Biochemist: The target is a PIN domain-containing protein from Clostridium, possibly just one domain of it: MIYAIYKNKIYLANVRQSKVRLKTRVAELGFNELVDLAGNVHKDIFIKEVDMNDVDIIYEVEYRVLYRGNEYKCLKVAKETVDINYITIFTSDSDIANQCGFIKKEQFIFDKDVSLDEIDALIEIKKPILKFSHLKDQKIKIEQKNIRDYLSNIIE

The starting minibinder is: DVFRFFSREEVIFYLLSARRKLPRFSPRTRRKFRRAWRAFRRALRTGDEETWRAVNSELNELEDRIFDEGI

Predicted complex (target, then binder):
């Protein structure tokens, strides 16, 4: 997911040309209800379009999973991950997949569903993007005991 | 344009993650996802730069729709 910091607040974001679209679930000054391409009004989604030069930073969040002594890439995690109670890790390495019980899904794609209780830690990586790509990535290790609280507080 | 560019690994990550949410997509967004998925499978077979650029184009359009639907 992509985020922007705007006026000291973090928003879910996407980028169109030189504009940043900020999203919130709560009505705020300068945010308007989302009207989709079919003309439907989304009453729980509010959008503000701002100039790229008015945001403090734009970054993408990636995750890694520490599982049984190894670090893996994983599929997108969200608040709902608490309820489904697992994260899917993946590898393109067939030797790791065969030795560690991964399942082939597509050519060069092997995955495994691991419960939140089996995960040693979740690693959050904030990667600055676009005009901010010169800034360093920020990594935070979330220990197993804190994973569910972390996931519950993801901005969506 | 200043659009998000997806590496091959980021494409895989994005499409597999989006596939989980497929039942929650609107019919138009499901159609967009299927187009992106077909382009991805073509890119896996051929591996050429043009087919991977096509996947990137489909993912940027899909991302816009998912963002608008609040999924």
């Amino acid at each position: 997911m992509i985020y922007a910091i705007y006026k000291n607040k973090i928003y879910l974001a996407n980028v169109r040309q030189s504009k940043v679209r900020l999203k919130t679930r709560v009505a705020e000054l300068g945010f308007n209800e989302l009207v989709d391409l079919a003309g439907n009004v989304h009453k729980d989604i509010f959008i503000k379009e701002v100039d790229m030069n008015d945001v403090d930073i734009i970054y993408e969040v990636e995750y890694r999973v520490l599982y049984r002594g190894n670090e893996y890439k994983c599929l997108k995690v969200a608040k709902e991950t608490v309820d489904i109670n697992y994260i899917t890790i993946f590898t393109s390495d067939s030797d790791i997949a065969n030795q560690c019980g991964f399942i082939k899904k597509e050519q060069f794609i092997f995955d495994k569903d691991v419960s939140l209780d089996e995960i040693d830690a979740l690693i959050e990586i904030k990667k600055p993007i676009l005009k901010f790509s010169h800034l360093k990535d920020q990594k935070i290790k979330i220990e197993q005991k804190n994973i569910r609280d972390y996931l519950s507080n993801i901005i969506e | 344009d200043v659009f998000r560019f997806f590496s091959r690994e980021e494409v895989i990550f994005y499409l597999l993650s989006a596939r989980r949410k497929l039942p929650r997509f609107s019919p138009r967004t499901r159609r967009k996802f299927r187009r992106a998925w077909r382009a991805f499978r073509r890119a896996l077979r051929t591996g050429d730069e043009e087919t991977w650029r096509a996947v990137n184009s489909e993912l940027n359009e899909l991302e816009d729709r998912i963002f608008d639907e609040g999924i």

Structural biologist: All structures and effects on binding here are computed predictions, not laboratory measurements.

Biochemist: The first trial is Glu9→Ala/Asp68→Gln. What do those binder residues touch?

Structural biologist: That is unknown, since the starting design has no reliable placement on the target. The pair is predicted to weaken binding. The variant is just as unsettled, so no contact explains the result.

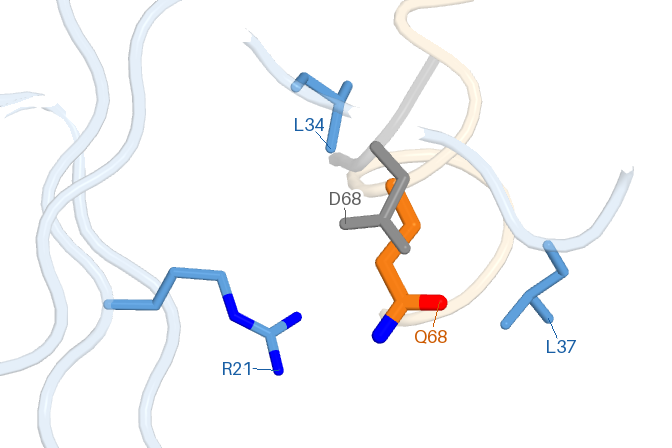
Asp68→Gln near target Arg21, Leu34 and Leu37, with the old side chain gray, the new one orange and target residues blue. Throughout, dashed lines are the polar contacts of just the one model drawn; the description keeps to bonds found in a majority of the models.

Biochemist: What about Arg4→Tyr/Arg28→Lys, in the opening loop and helix 2?

Structural biologist: Neither arginine has a known partner. This version is predicted to bind more weakly, again without a trustworthy pose to show why.

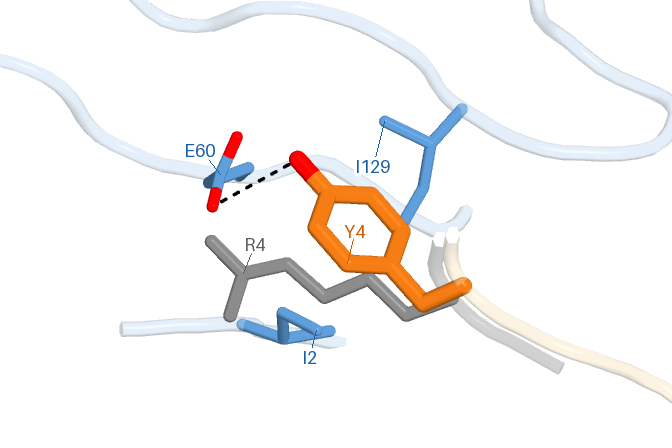
Arg4→Tyr with target Ile2, Glu60 and Ile129.

Biochemist: And Arg20→Ile, in helix 1?

Structural biologist: Arg20's contacts are equally uncertain. The swap is predicted to be harmful, and with the binder still unplaced, the reason is unclear.

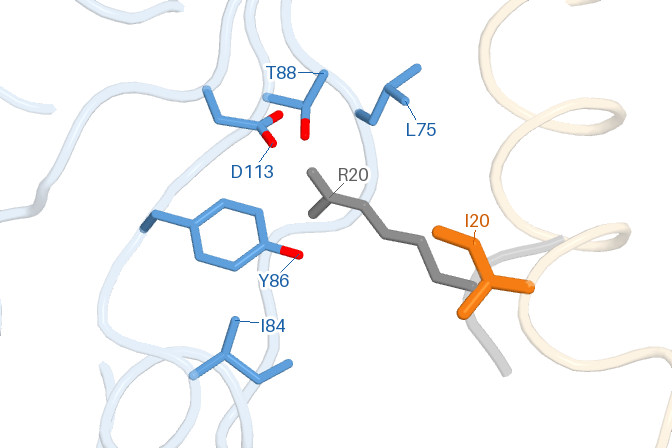
Arg20→Ile with target Leu75, Tyr86, Thr88 and Asp113.

Biochemist: What does Glu10→Gln do in the same helix?

Structural biologist: Glu10 has no assignable contacts either. The swap is predicted to strengthen binding greatly, and it becomes the working design. The binder now has a defined pose, with Gln10 hydrogen-bonding to target Glu60 and Glu62. Glutamate would probably be repelled there, whereas the neutral amide can donate hydrogen bonds to both acids.

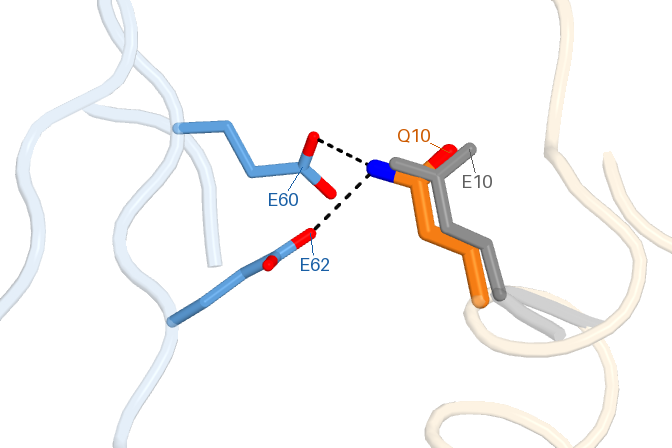
Glu10→Gln with target Glu60 and Glu62.

Biochemist: From that design, what happens with Arg20→Leu?

Structural biologist: Arg20 lies against target Leu75 and Thr88, hydrogen-bonds to that threonine and forms a salt bridge with target Asp113. The swap is predicted to destabilize the complex severely. Leucine makes no lasting contact. Like isoleucine earlier, it lacks the reach and charge this site seems to need.

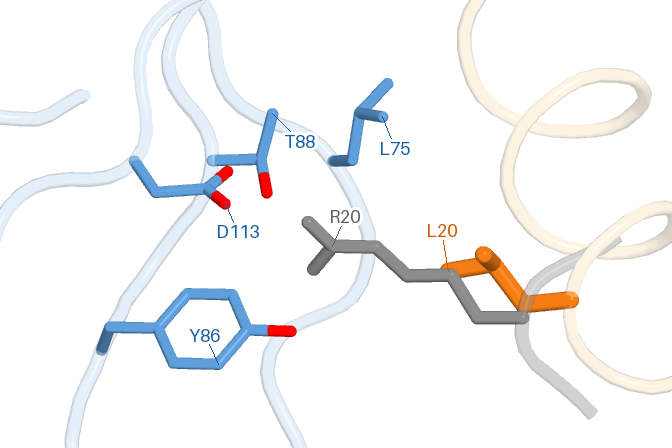
Arg20→Leu with target Leu75, Tyr86, Thr88 and Asp113.

Biochemist: How about Glu69→Asp/Gly70→Asp, in the tail?

Structural biologist: Glu69 grazes target Ile45, and Gly70's backbone hydrogen-bonds to target Arg25. Predicted binding is much weaker. Asp69 has no stable partner, and although Asp70 pairs with target Lys23, the binder shifts and loses packing on target Ile2, Cys74 and Lys76. Glycine's flexibility may matter, but the swaps can't be separated.

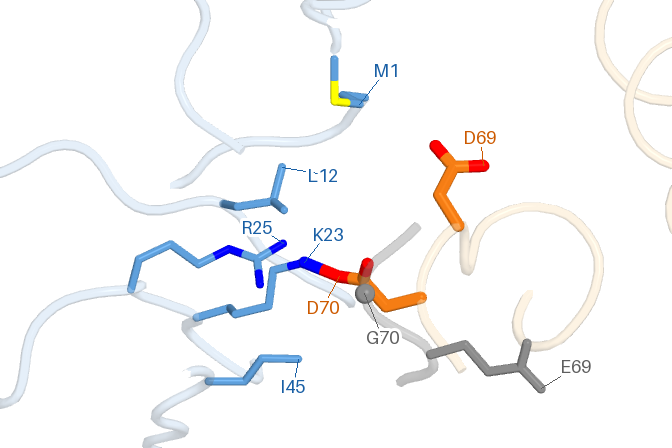
Glu69→Asp/Gly70→Asp with target Lys23, Arg25 and Ile45.

Biochemist: What of Phe13→Asn, in helix 1?

Structural biologist: The ring rests on target Cys74, Leu75 and Lys76. Replacing it is predicted to weaken binding. Asn13 hydrogen-bonds to the backbone of target Cys74 and Lys76 and touches Leu75 and Phe90, but a small polar group probably covers this greasy patch poorly.

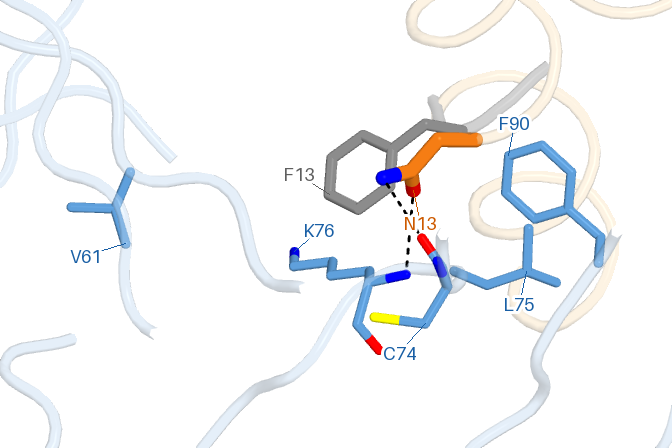
Phe13→Asn with target Cys74, Leu75, Lys76 and Phe90.

Biochemist: Suppose we reverse a charge with Lys21→Glu?

Structural biologist: Lys21 only brushes target Glu80. The reversal is predicted to be harmless but no real gain, so lysine stays. Glu21 forms a salt bridge with target Lys76 while binder Glu63 loses its own to that residue, which may amount to an even trade.

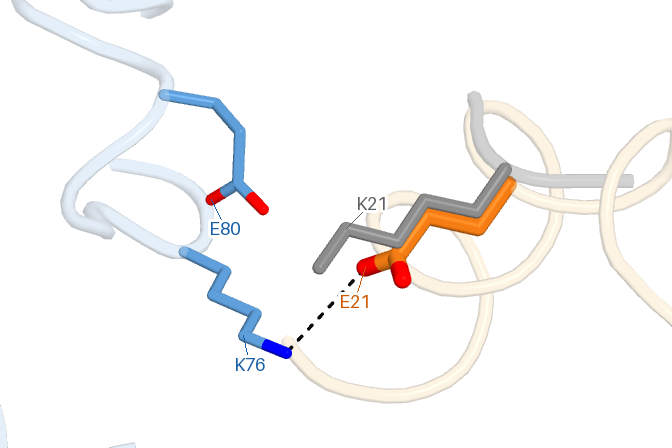
Lys21→Glu with target Lys76 and Glu80.

Biochemist: Phe67→Tyr adds a hydroxyl in helix 3. What follows?

Structural biologist: Phe67 nestles among target Leu12, Ala13, Asn14, Arg21, Lys23 and Ile47, with a backbone hydrogen bond to Lys23. The tyrosine version is predicted to bind far more weakly. Its ring moves toward target Val15 and Arg16 and hydrogen-bonds to Glu49, leaving Leu12, Ala13 and Ile47 behind. The original pocket probably cannot accommodate the hydroxyl.

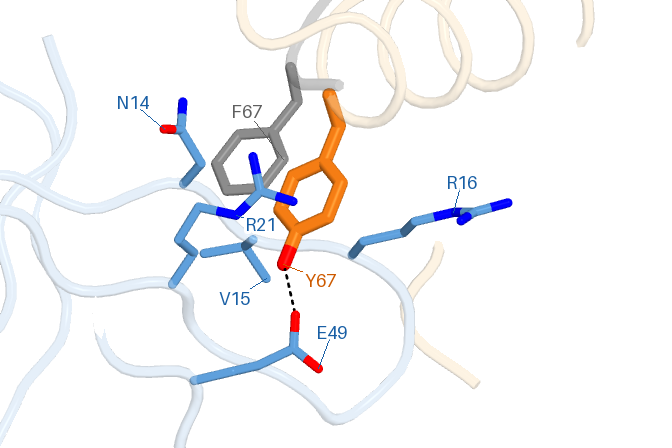
Phe67→Tyr with target Asn14, Val15, Arg16, Arg21 and Glu49, the old binder overlaid on the new pose.

Biochemist: And Phe13→Trp/Leu16→Met?

Structural biologist: Phe13 covers target Cys74, Leu75 and Lys76, while Leu16 meets target Leu75 and Ile109. Predicted binding is essentially unchanged, and the pair is not kept. Trp13 gives up Cys74, and Met16 adds target Lys105. Both remain hydrophobic, which may suffice, though opposite effects could be cancelling.

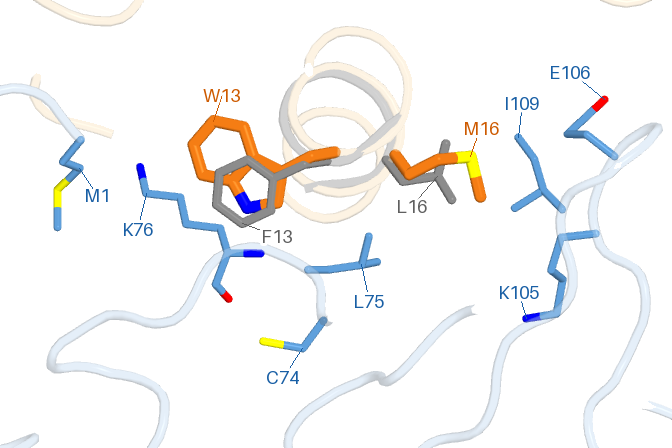
Phe13→Trp/Leu16→Met with target Cys74, Leu75, Lys76, Lys105 and Ile109.

Biochemist: What about Ser17→Ala, also in helix 1?

Structural biologist: Ser17 sits against target Lys76 and hydrogen-bonds to its backbone. The swap is predicted to be very harmful. The binder no longer has a dependable pose, suggesting that this one hydroxyl helps fix the helix in place.

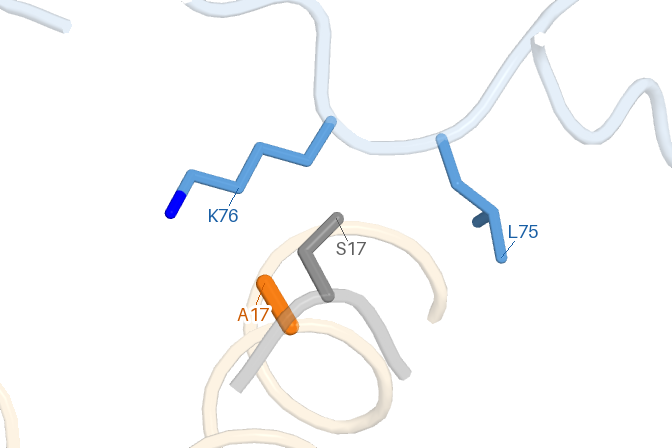
Ser17→Ala with target Leu75 and Lys76.

Biochemist: How does Asp68→Leu fare in helix 3?

Structural biologist: Asp68 forms salt bridges with target Arg16 and Arg21 and touches Leu34. With leucine, the binder is predicted to bind more tightly, and this becomes the working design. Leu68 packs against target Leu37 and Arg21. Nonpolar contact here seems worth more than the salt bridges, perhaps because charged groups are costly to strip of water.

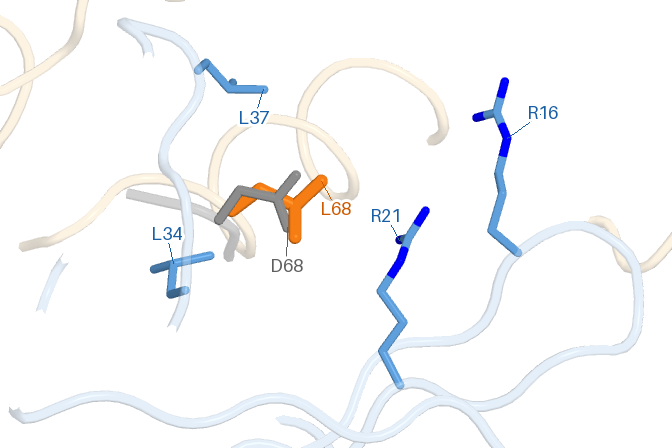
Asp68→Leu with target Arg16, Arg21, Leu34 and Leu37.

Biochemist: And Asp64→Gln, one turn earlier?

Structural biologist: Asp64 hydrogen-bonds to target Asn14, leans on Arg16 and pairs with Arg21. The swap is predicted to be neutral, so aspartate remains. Gln64 hydrogen-bonds to target Asn14, Arg21 and the Val15 backbone, apparently making up for the lost charge.

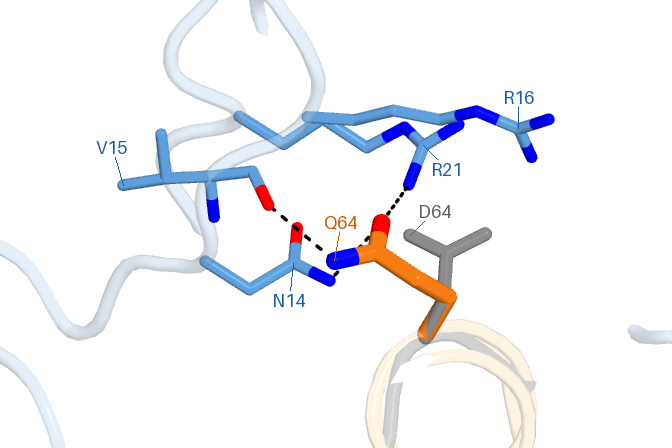
Asp64→Gln with target Asn14, Val15, Arg16 and Arg21.

Biochemist: What comes of Phe67→Met/Glu69→Asp?

Structural biologist: Phe67 fills its pocket between target Leu12 and Lys23, while Glu69 only skims target Lys23, Leu34 and Leu37. Together the swaps are predicted to destabilize the complex greatly, and no credible pose remains. Losing the ring is the likelier cause, but Asp69 appears in the poorly performing tail pair too and can't be cleared.

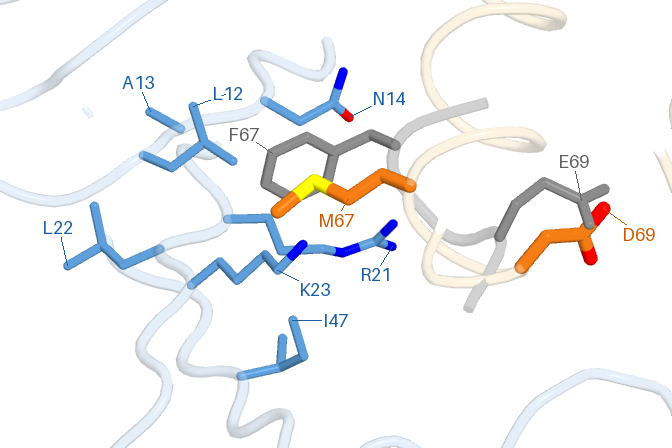
Phe67→Met/Glu69→Asp with target Leu12, Ala13, Asn14, Arg21 and Lys23.

Biochemist: What does Leu16→His do?

Structural biologist: Leu16 contacts target Leu75 and Ile109. Histidine is predicted to weaken binding sharply. It touches the same residues, but binder Arg20 loses its salt bridge to target Asp113. A rigid, polar ring may suit this nonpolar surface badly and disturb its neighbor.

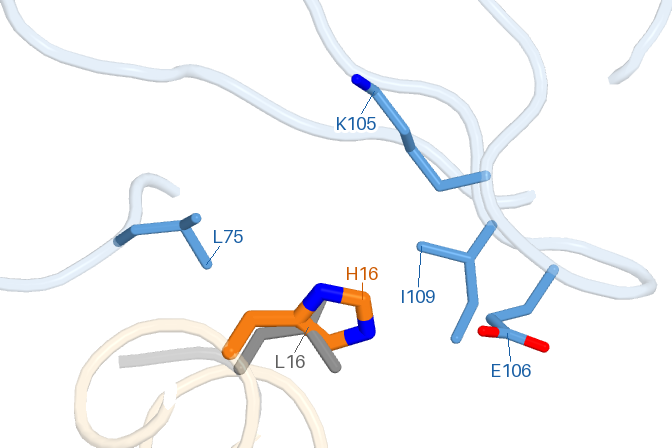
Leu16→His with target Leu75, Lys105, Glu106 and Ile109.

Biochemist: And Glu63→Asp, in helix 3?

Structural biologist: Glu63 makes only glancing contact with target Asn14. Shortening it is predicted to be very harmful. Asp63 grazes the same residue, and binder Tyr14 loses a hydrogen bond to target Glu60, but that bond also vanishes in a harmless trial. The contacts don't explain so large an effect.

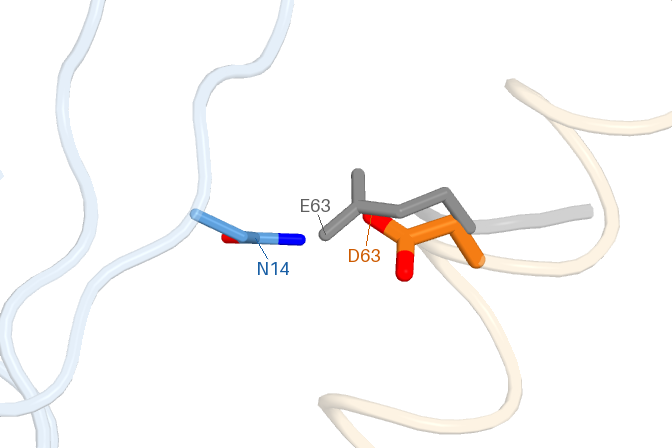
Glu63→Asp with target Asn14.

Biochemist: How about Glu9→Asp/Phe13→Ile?

Structural biologist: Glu9 forms a salt bridge with target Lys73, and Phe13 lies on target Leu75 and Lys76. The pair is predicted to stabilize the complex and joins the working design. Asp9 keeps the bridge, Ile13 packs on target Leu75 and Phe90, and binder Leu44 reaches target Ile109. A compact hydrophobic side chain may seat the helices better, though neither swap can take the credit alone.

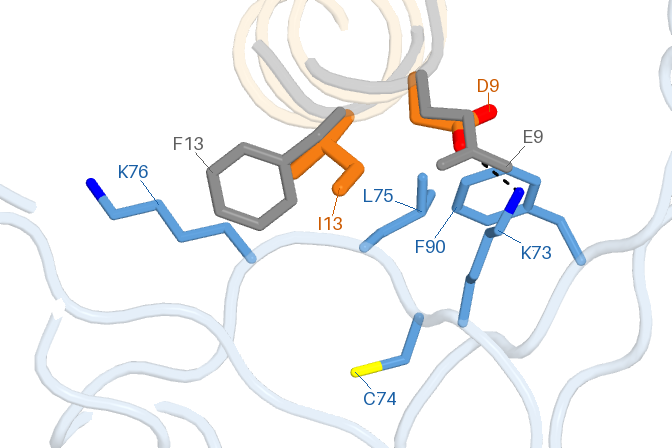
Glu9→Asp/Phe13→Ile with target Lys73, Leu75, Lys76 and Phe90.

Biochemist: And Val2→Asn/Leu16→Met?

Structural biologist: Val2, in the opening loop, has no persistent contact, and Leu16 rests on target Leu75. This variant is predicted to bind much more weakly. Asn2 meets target Gln17 and Met16 adds Lys105 and Ile109, but the pose moves, and binder Asp1, Leu44 and Glu63 lose contacts. Met16 is tolerated alongside Trp13, which casts suspicion on Asn2, but methionine may behave differently beside Ile13.

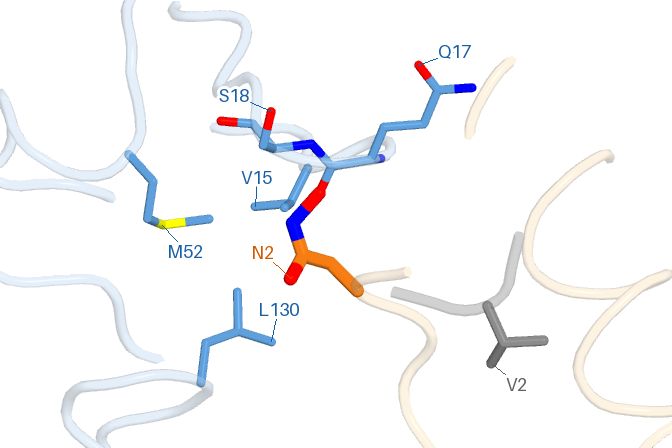
Val2→Asn with target Val15, Gln17 and Ser18, the old binder overlaid on the new pose.

Biochemist: Which design comes out best overall?

Structural biologist: The one carrying Glu9→Asp/Glu10→Gln/Phe13→Ile/Asp68→Leu. It is predicted to bind far more tightly than the start, with a confidently modelled interface: DVFRFFSRDQVIIYLLSARRKLPRFSPRTRRKFRRAWRAFRRALRTGDEETWRAVNSELNELEDRIFLEGI

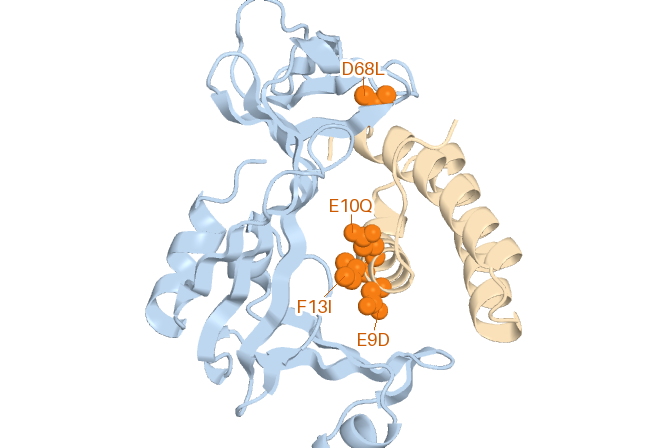
The final complex, with the target pale blue, the binder pale orange and side chains that differ from the start as orange spheres.

Biochemist: So what does this target want from a binder?

Structural biologist: In helix 1, the predictions favor a neutral hydrogen-bond donor at position 10, facing target Glu60 and Glu62. They favor hydrophobic side chains at 12, 13 and 16 over target Leu75, Phe90 and Ile109, serine at 17 for the target's Lys76 backbone, and arginine at 20 for its Thr88 and Asp113. An acid at 9 pairs with target Lys73, and helix 2 adds Phe40 and Leu44 against target Ile109.

In helix 3, they favor phenylalanine at 67 in the pocket by target Leu12, leucine at 68 near target Leu34 and Leu37, and glutamate kept at 63. Position 64 accepts aspartate or glutamine, and position 21, back in helix 1, tolerates either charge.

The predictions argue against an acid at 10, polar replacements at 13 or 16, alanine at 17, aliphatic residues at 20, aspartate at 63 and tyrosine at 67. They also suggest caution with the terminal loops, where added contacts come with a displaced binder.